The target was the Retrovirus-related Pol polyprotein from transposon TNT 1-94 of Capsicum, possibly a single domain of it.

Target sequence: MAPAEKSGKFMGIDFKRWQQKMFFYLTTLCLQRFTSEDAPEVPEVTSYKEHFMIVEAWKYSDFLCRNCILSSLQDDLYNVYSGTKTSKELWGALK

Starting minibinder: MKSKKEIALDKIVIVIRGNASENGGSWKEIFTEEKIIMLLKLLPLELSSEEYEEAAKEVIKLLN

The two are predicted to dock like this:
Amino acid sequence: MAPAEKSGKFMGIDFKRWQQKMFFYLTTLCLQRFTSEDAPEVPEVTSYKEHFMIVEAWKYSDFLCRNCILSSLQDDLYNVYSGTKTSKELWGALK
Amino acid sequence: MKSKKEIALDKIVIVIRGNASENGGSWKEIFTEEKIIMLLKLLPLELSSEEYEEAAKEVIKLLN
Repeated sequence: MAPAEKSGKFMGIDFKRWQQKMFFYLTTLCLQRFTSEDAPEVPEVTSYKEHFMIVEAWKYSDFLCRNCILSSLQDDLYNVYSGTKTSKELWGALK
Repeated sequence: MKSKKEIALDKIVIVIRGNASENGGSWKEIFTEEKIIMLLKLLPLELSSEEYEEAAKEVIKLLN
């Protein structure tokens, strides 16, 4: 459950509290690691099919994590941070 | 030819399988139907509540 249910979106105040609530919500969806995780490095011996599946799994997971964070931001903050590319970049920029 | 919904289901299946691999075990212990619905709602599908429930059940069917 995103922290927007009662109080609305993050408005740039009390960032620390918002950050803790957002991280907990990501954890319930098993997406929290993407706030700190780089794209995977796949060993050269890995088959093309296995390589593709590993990269795609990370890509879609990062996309979901990033969308979850962005959807909890007030519109003007959304516009500032919507240009980031990864959840790690987004999460770091919000600090 | 896959619809927007079918593509979304495939994406969620990939995410769940990747996450289960990291957890070293069964996706069933981690991803309830409710959590799958929450993941689906992060995609721009604009489905009804009933349609999200049906989509989550289809994801579970694809994972089995």

Nothing was measured in a lab: all structures were predicted, and each effect was judged from those predictions.

Step 1 made the binder mutation D10E, which left predicted binding about the same. Position 10, in the first helix, had no steady contact with the target as either aspartate or glutamate. The mutation kept the negative charge and only lengthened a side chain that was uninvolved in the interface. The starting design remained the parent, the best design so far and the base for the next step.

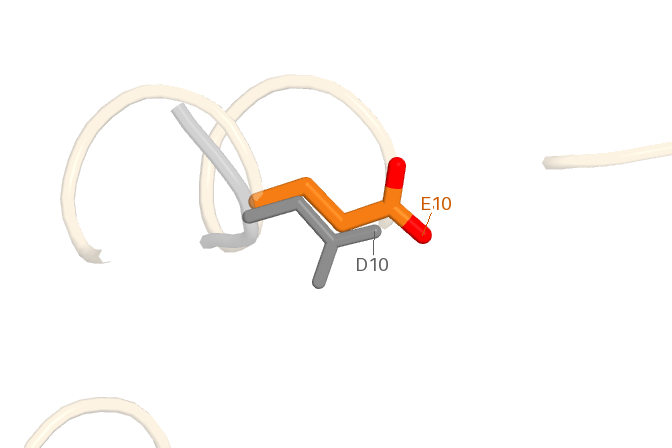
D10E on the binder, with no target residue near enough to draw; close-ups show the old side chain in gray, the new one in orange and target residues in blue. These views use one predicted model apiece and draw its polar contacts as dashes; the text goes by what most predictions agree on, which may be fewer bonds.

In step 2, L43M was predicted to boost binding. The leucine, in the loop after the binder's second helix, had rested against target F63 and L64, and the methionine touched the same pair. Methionine is also hydrophobic but is unbranched and more flexible, so it may have settled better against this greasy patch, although the unchanged partners did not explain the gain. The L43M design became the parent.

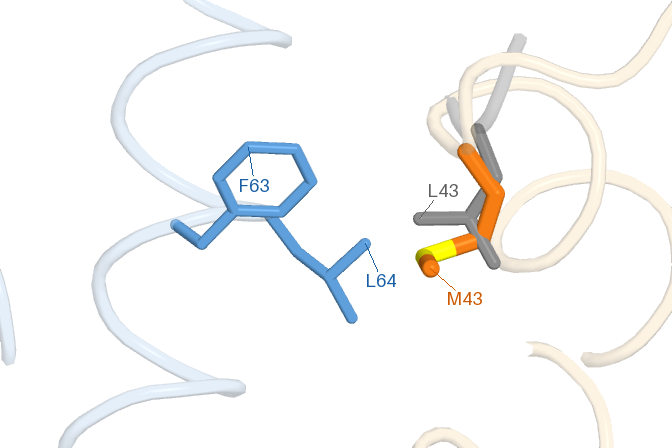
L43M beside target F63 and L64.

Step 3 tried F31Y, and the predicted effect was neutral. In the loop between the binder's first two helices, F31 had leaned on target C30, whereas the tyrosine only grazed L29 and C30. Elsewhere, binder N19 gained a hydrogen bond to target R33. The looser packing and the new bond may have offset each other. The parent kept F31.

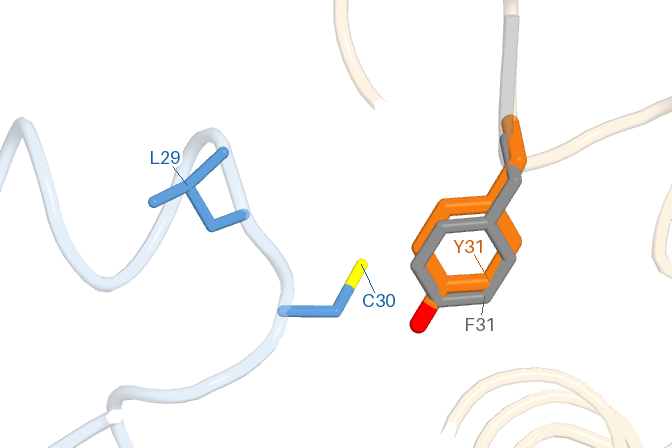
F31Y with target L29 and C30.

Step 4 combined I14L, G18K, E22I and L42V, giving a far poorer predicted binder. The model could no longer place it on the target with confidence, so there were no new contacts to read. In the parent's first helix, I14 had lain against target M53, A57 and Y60, G18 had brushed A57, and E22 had packed and formed a salt bridge with R33. In the second helix, L42 had contacted target L64 and C68 while its backbone hydrogen-bonded to N67. A shorter valine might have fallen short of that patch, and lysine put a charge near a nonpolar surface, but no single mutation could be blamed. All four were dropped.

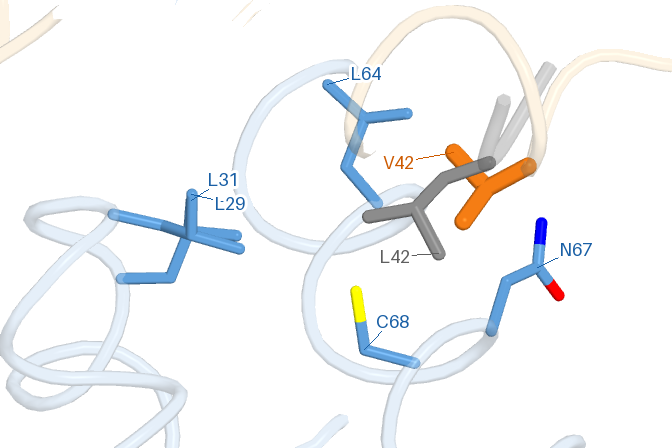
L42V with target L29, L31, L64, N67 and C68.

For step 5, K11Y, V15I, E22G and M43R together were computed to be strongly unfavorable, again leaving the binder without a reliable placement. In the parent, K11 of the first helix had rested on target Y60, V15 on Y60, S61 and L64, E22 on R33, and M43 on F63 and L64. Arginine would bring a charge to a hydrophobic patch, and glycine would remove a contact while making the helix less stable. Either was a plausible cause, as was crowding from the larger residues at 11 and 15. The parent was unchanged.

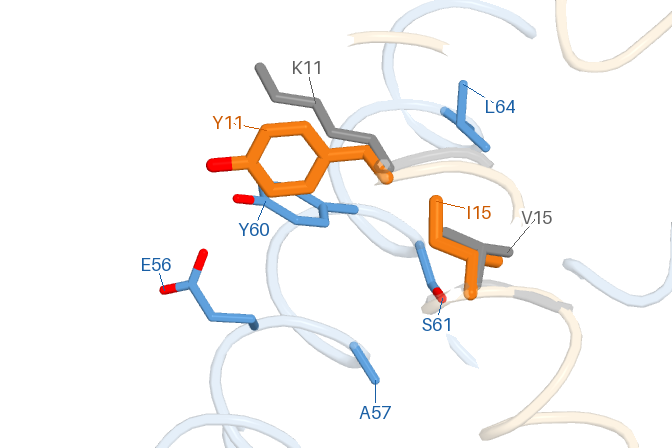
V15I and K11Y, laid onto the earlier design's pose, with target E56, A57, Y60, S61 and L64.

Step 6 paired V15I with K41E and was predicted to diminish binding. I15 kept the valine's partners, target Y60, S61 and L64, while position 41 in the second helix had no steady contact before or after. The surrounding packing shifted, however: binder I12 lost target L64, M43 lost F63, and L39 picked up L64. This suggested that the extra methyl group at 15 nudged its neighbors out of place, though an effect of the charge reversal at 41 could not be excluded. Neither mutation was kept.

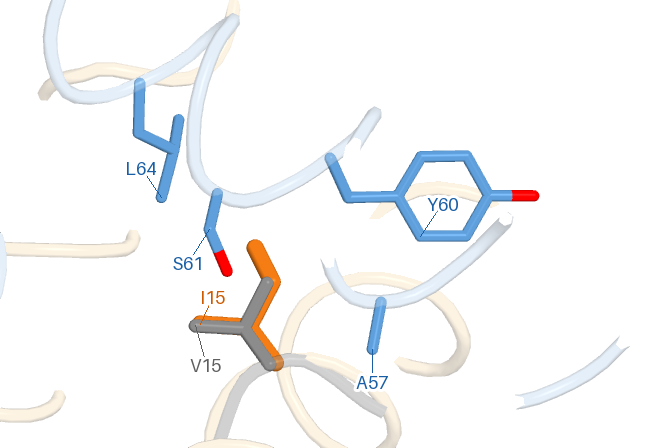
V15I among target A57, Y60, S61 and L64.

The predicted effect of N19D, in step 7, was strongly negative. From the binder's first helix, N19 had hydrogen-bonded to the backbone of target C30, and with aspartate no dependable complex emerged. The two side chains are nearly the same size, but aspartate is charged and lacks the amide group that donates hydrogen bonds. Losing a donor or partly burying a charge could each have accounted for the result. N19 stayed.

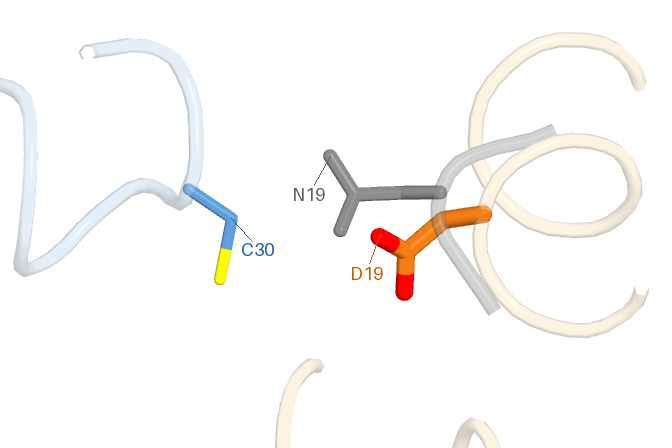
N19D, laid onto the earlier design's pose, near target C30.

Step 8 changed the same position with N19L, and binding was expected to be about as strong as the parent's. Leucine gave up the hydrogen bond to the target's C30 backbone and packed against F34 instead. That bond was therefore dispensable, at least when hydrophobic contact replaced it, which pointed to charge as the likelier problem with aspartate. With no clear gain, the parent retained N19.

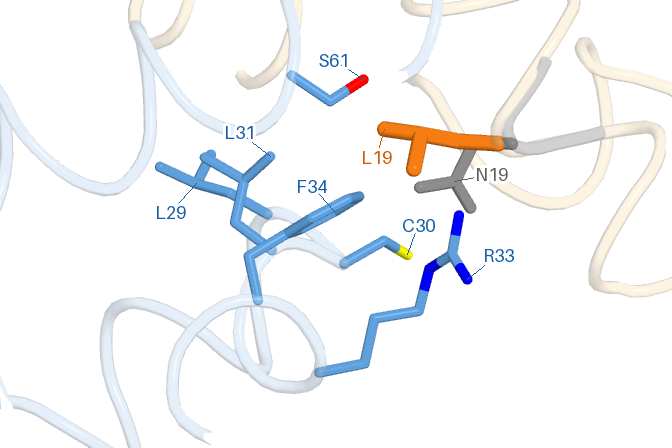
N19L surrounded by target L29, C30, L31, R33, F34 and S61.

With I12W and I14Y, step 9 produced what was expected to be a much weaker binder. Both positions lay in the first helix, where I12 had touched target L64 and I14 had touched M53, A57 and Y60. The variant's position on the target was too uncertain to assign contacts. Two large aromatic side chains may have been more than this closely packed face could hold, although their effects could not be separated. Both isoleucines were retained.

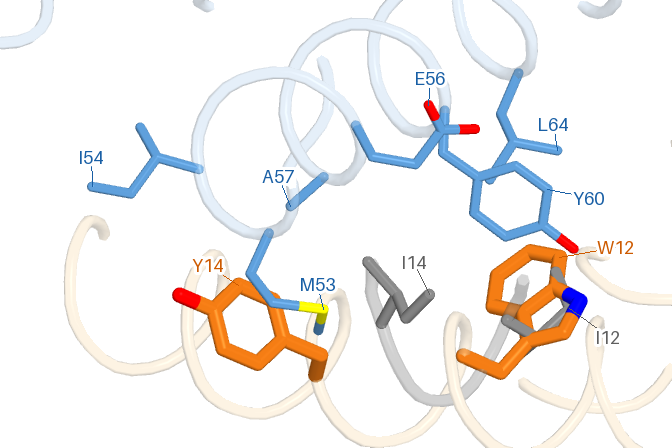
I14Y and I12W with target M53, I54, E56, A57, Y60 and L64.

Step 10 introduced K11G and V15T, which were predicted to diminish binding sharply. Binder K11 had lain along target Y60, and the glycine scarcely reached it. T15 still met S61 and L64 but lacked the valine's contact with Y60. Glycine removed the hydrocarbon stem of the lysine, and threonine replaced one of valine's methyl groups with a polar hydroxyl. Together they withdrew much of the nonpolar cover from Y60, a likely reason for the decline. The pair was discarded.

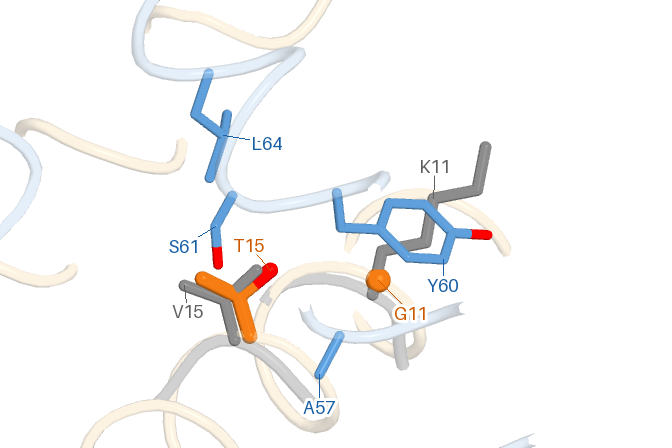
V15T and K11G with target A57, Y60, S61 and L64.

In step 11, the combination of K11D, N19Q, K35S and L39E was a far poorer predicted binder, with no trustworthy binding geometry. In the parent, K11 had packed against target Y60 and N19 had bonded to the C30 backbone. From the second helix, K35 had hydrogen-bonded to the backbone of target T28, and L39 had contacted L29. The mutations put acidic groups at two packing positions and left a serine probably too short to reach T28. Any of these, or the longer amide at 19, might have contributed. None was carried forward.

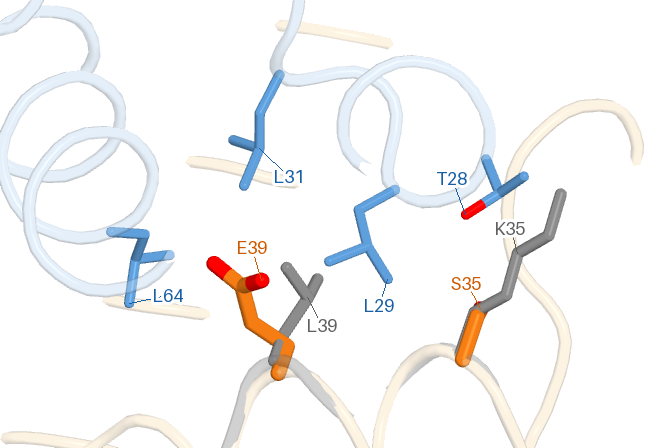
L39E and K35S, laid onto the earlier design's pose, with target T28, L29, L31 and L64.

Step 12 tested E22L alone, and predicted binding was essentially unchanged. The binder's glutamate had both packed against target R33 and formed a salt bridge with it, while the leucine kept only the packing. Exposed salt bridges often contribute little because water competes for both charges, and contact with the arginine's hydrocarbon stem apparently sufficed. The parent kept E22.

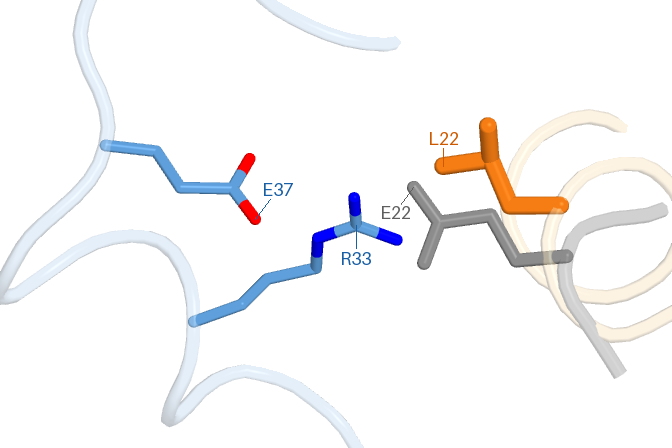
E22L near target R33 and E37.

I14F, in step 13, was computed to be unfavorable. The binder's phenylalanine still touched target M53 and Y60 but lost the isoleucine's contact with A57. A rigid, flat ring probably could not nestle against the small alanine as the branched side chain had. This fit the idea that aromatic bulk at 14 contributed to the result of step 9. I14 was kept.

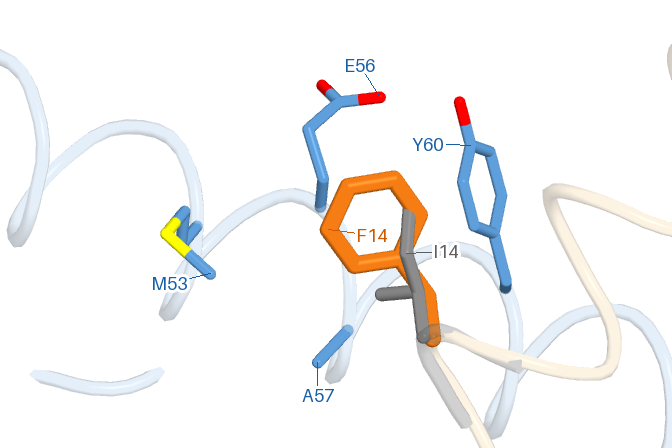
I14F against target M53, E56, A57 and Y60.

Step 14 combined G18Y with E22L, and the predicted effect was positive. Binder G18 had made only glancing contact with target A57, whereas the tyrosine reached F34, A57 and W58, apparently filling an empty space bordered by aromatic residues. L22 continued to pack against R33 without the salt bridge. Binder N19 also changed partners, leaving the C30 backbone to pack against F34 and hydrogen-bond to S61. Since E22L alone had been neutral, G18Y was the likely source of the gain. This design, with both mutations, became the parent.

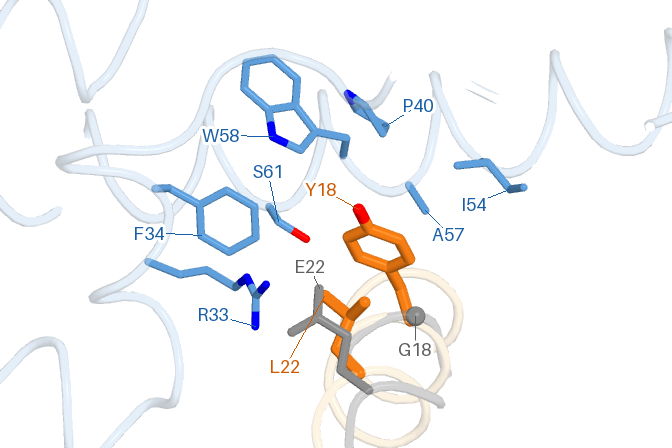
G18Y and E22L with target R33, F34, P40, I54, A57, W58 and S61.

Step 15 brought in M1P, I30L, M38Q and E58I, and the variant was expected to be a stronger binder. In the loop between the first two helices, binder I30 had hardly met target C30, while L30 packed against it. In the second helix, M38 had lain against target Y25 and L29, and Q38 exchanged that packing for a hydrogen bond to Y25, whose hydroxyl makes a suitable partner for an amide. Binder positions 1, at the N terminus, and 58, in the third helix, had no steady target contact before or after. The changes at 30 and 38 offered the most direct explanation, but none of the four was isolated. All passed into the new parent.

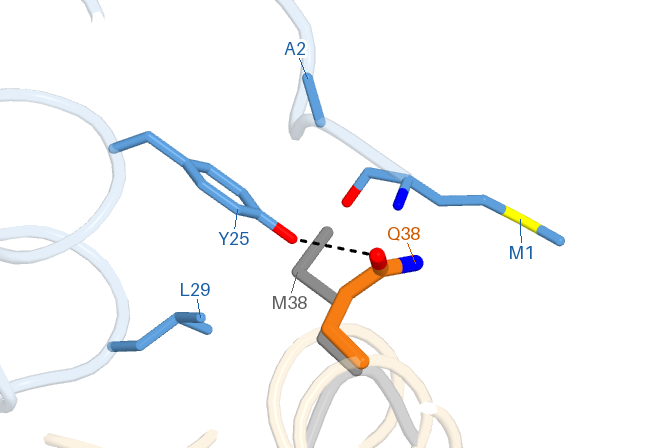
M38Q with target M1, A2, Y25 and L29.

In step 16, L30F and K41S made no clear difference to predicted binding. The binder's phenylalanine packed against target C30 as the leucine had, position 41 still made no steady contact, and Q38 added some packing against target Y25. The loop position seemed to accommodate a larger hydrophobic residue without benefiting from it. The parent was retained.

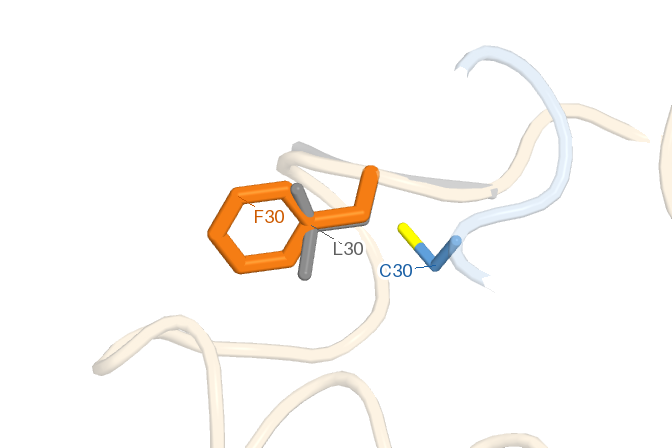
L30F beside target C30.

The best design overall was that of step 15, carrying M1P, G18Y, E22L, I30L, M38Q, L43M and E58I. It was a far better predicted binder than the starting design, and its interface was modelled with confidence.

Final minibinder: PKSKKEIALDKIVIVIRYNASLNGGSWKELFTEEKIIQLLKLMPLELSSEEYEEAAKIVIKLLN

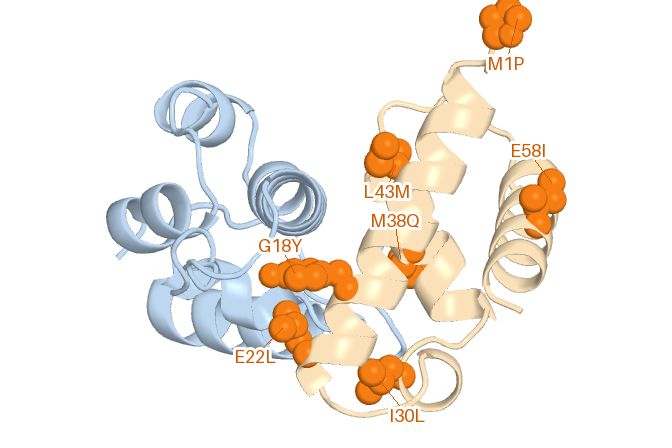
The whole final complex, with the target in pale blue, the binder in pale orange and the side chains that differ from the start as orange spheres.

Against this target, the predictions favored a closely fitted, mostly nonpolar face on the binder's first helix. K11, I12, I14 and V15 covered target A57, Y60, S61 and L64, with a long side chain at 11 and compact aliphatic ones at the other three. Position 18 had room for an aromatic ring, with tyrosine reaching target F34, A57 and W58. Position 19 suited an uncharged residue, either asparagine or leucine, and position 22 did not need a salt bridge to target R33.

Beyond that helix, the favored design placed hydrophobic residues at 30 and 31 against target C30, L39 against L29, L42 against L64 and C68, and a flexible M43 against F63 and L64, with P44 also touching F63. Hydrogen bonds ran from binder N19 to target S61, K35 to the T28 backbone, Q38 to Y25, and the L42 backbone to N67.

The clearest things to avoid, by these predictions, were aspartate at 19, an aromatic ring at 14, and stripping nonpolar contact from target Y60. Extra bulk at 12 or 15, charges at 18, 39 or 43, and shorter side chains at 35 or 42 were also suspect, although each was tried only alongside other mutations.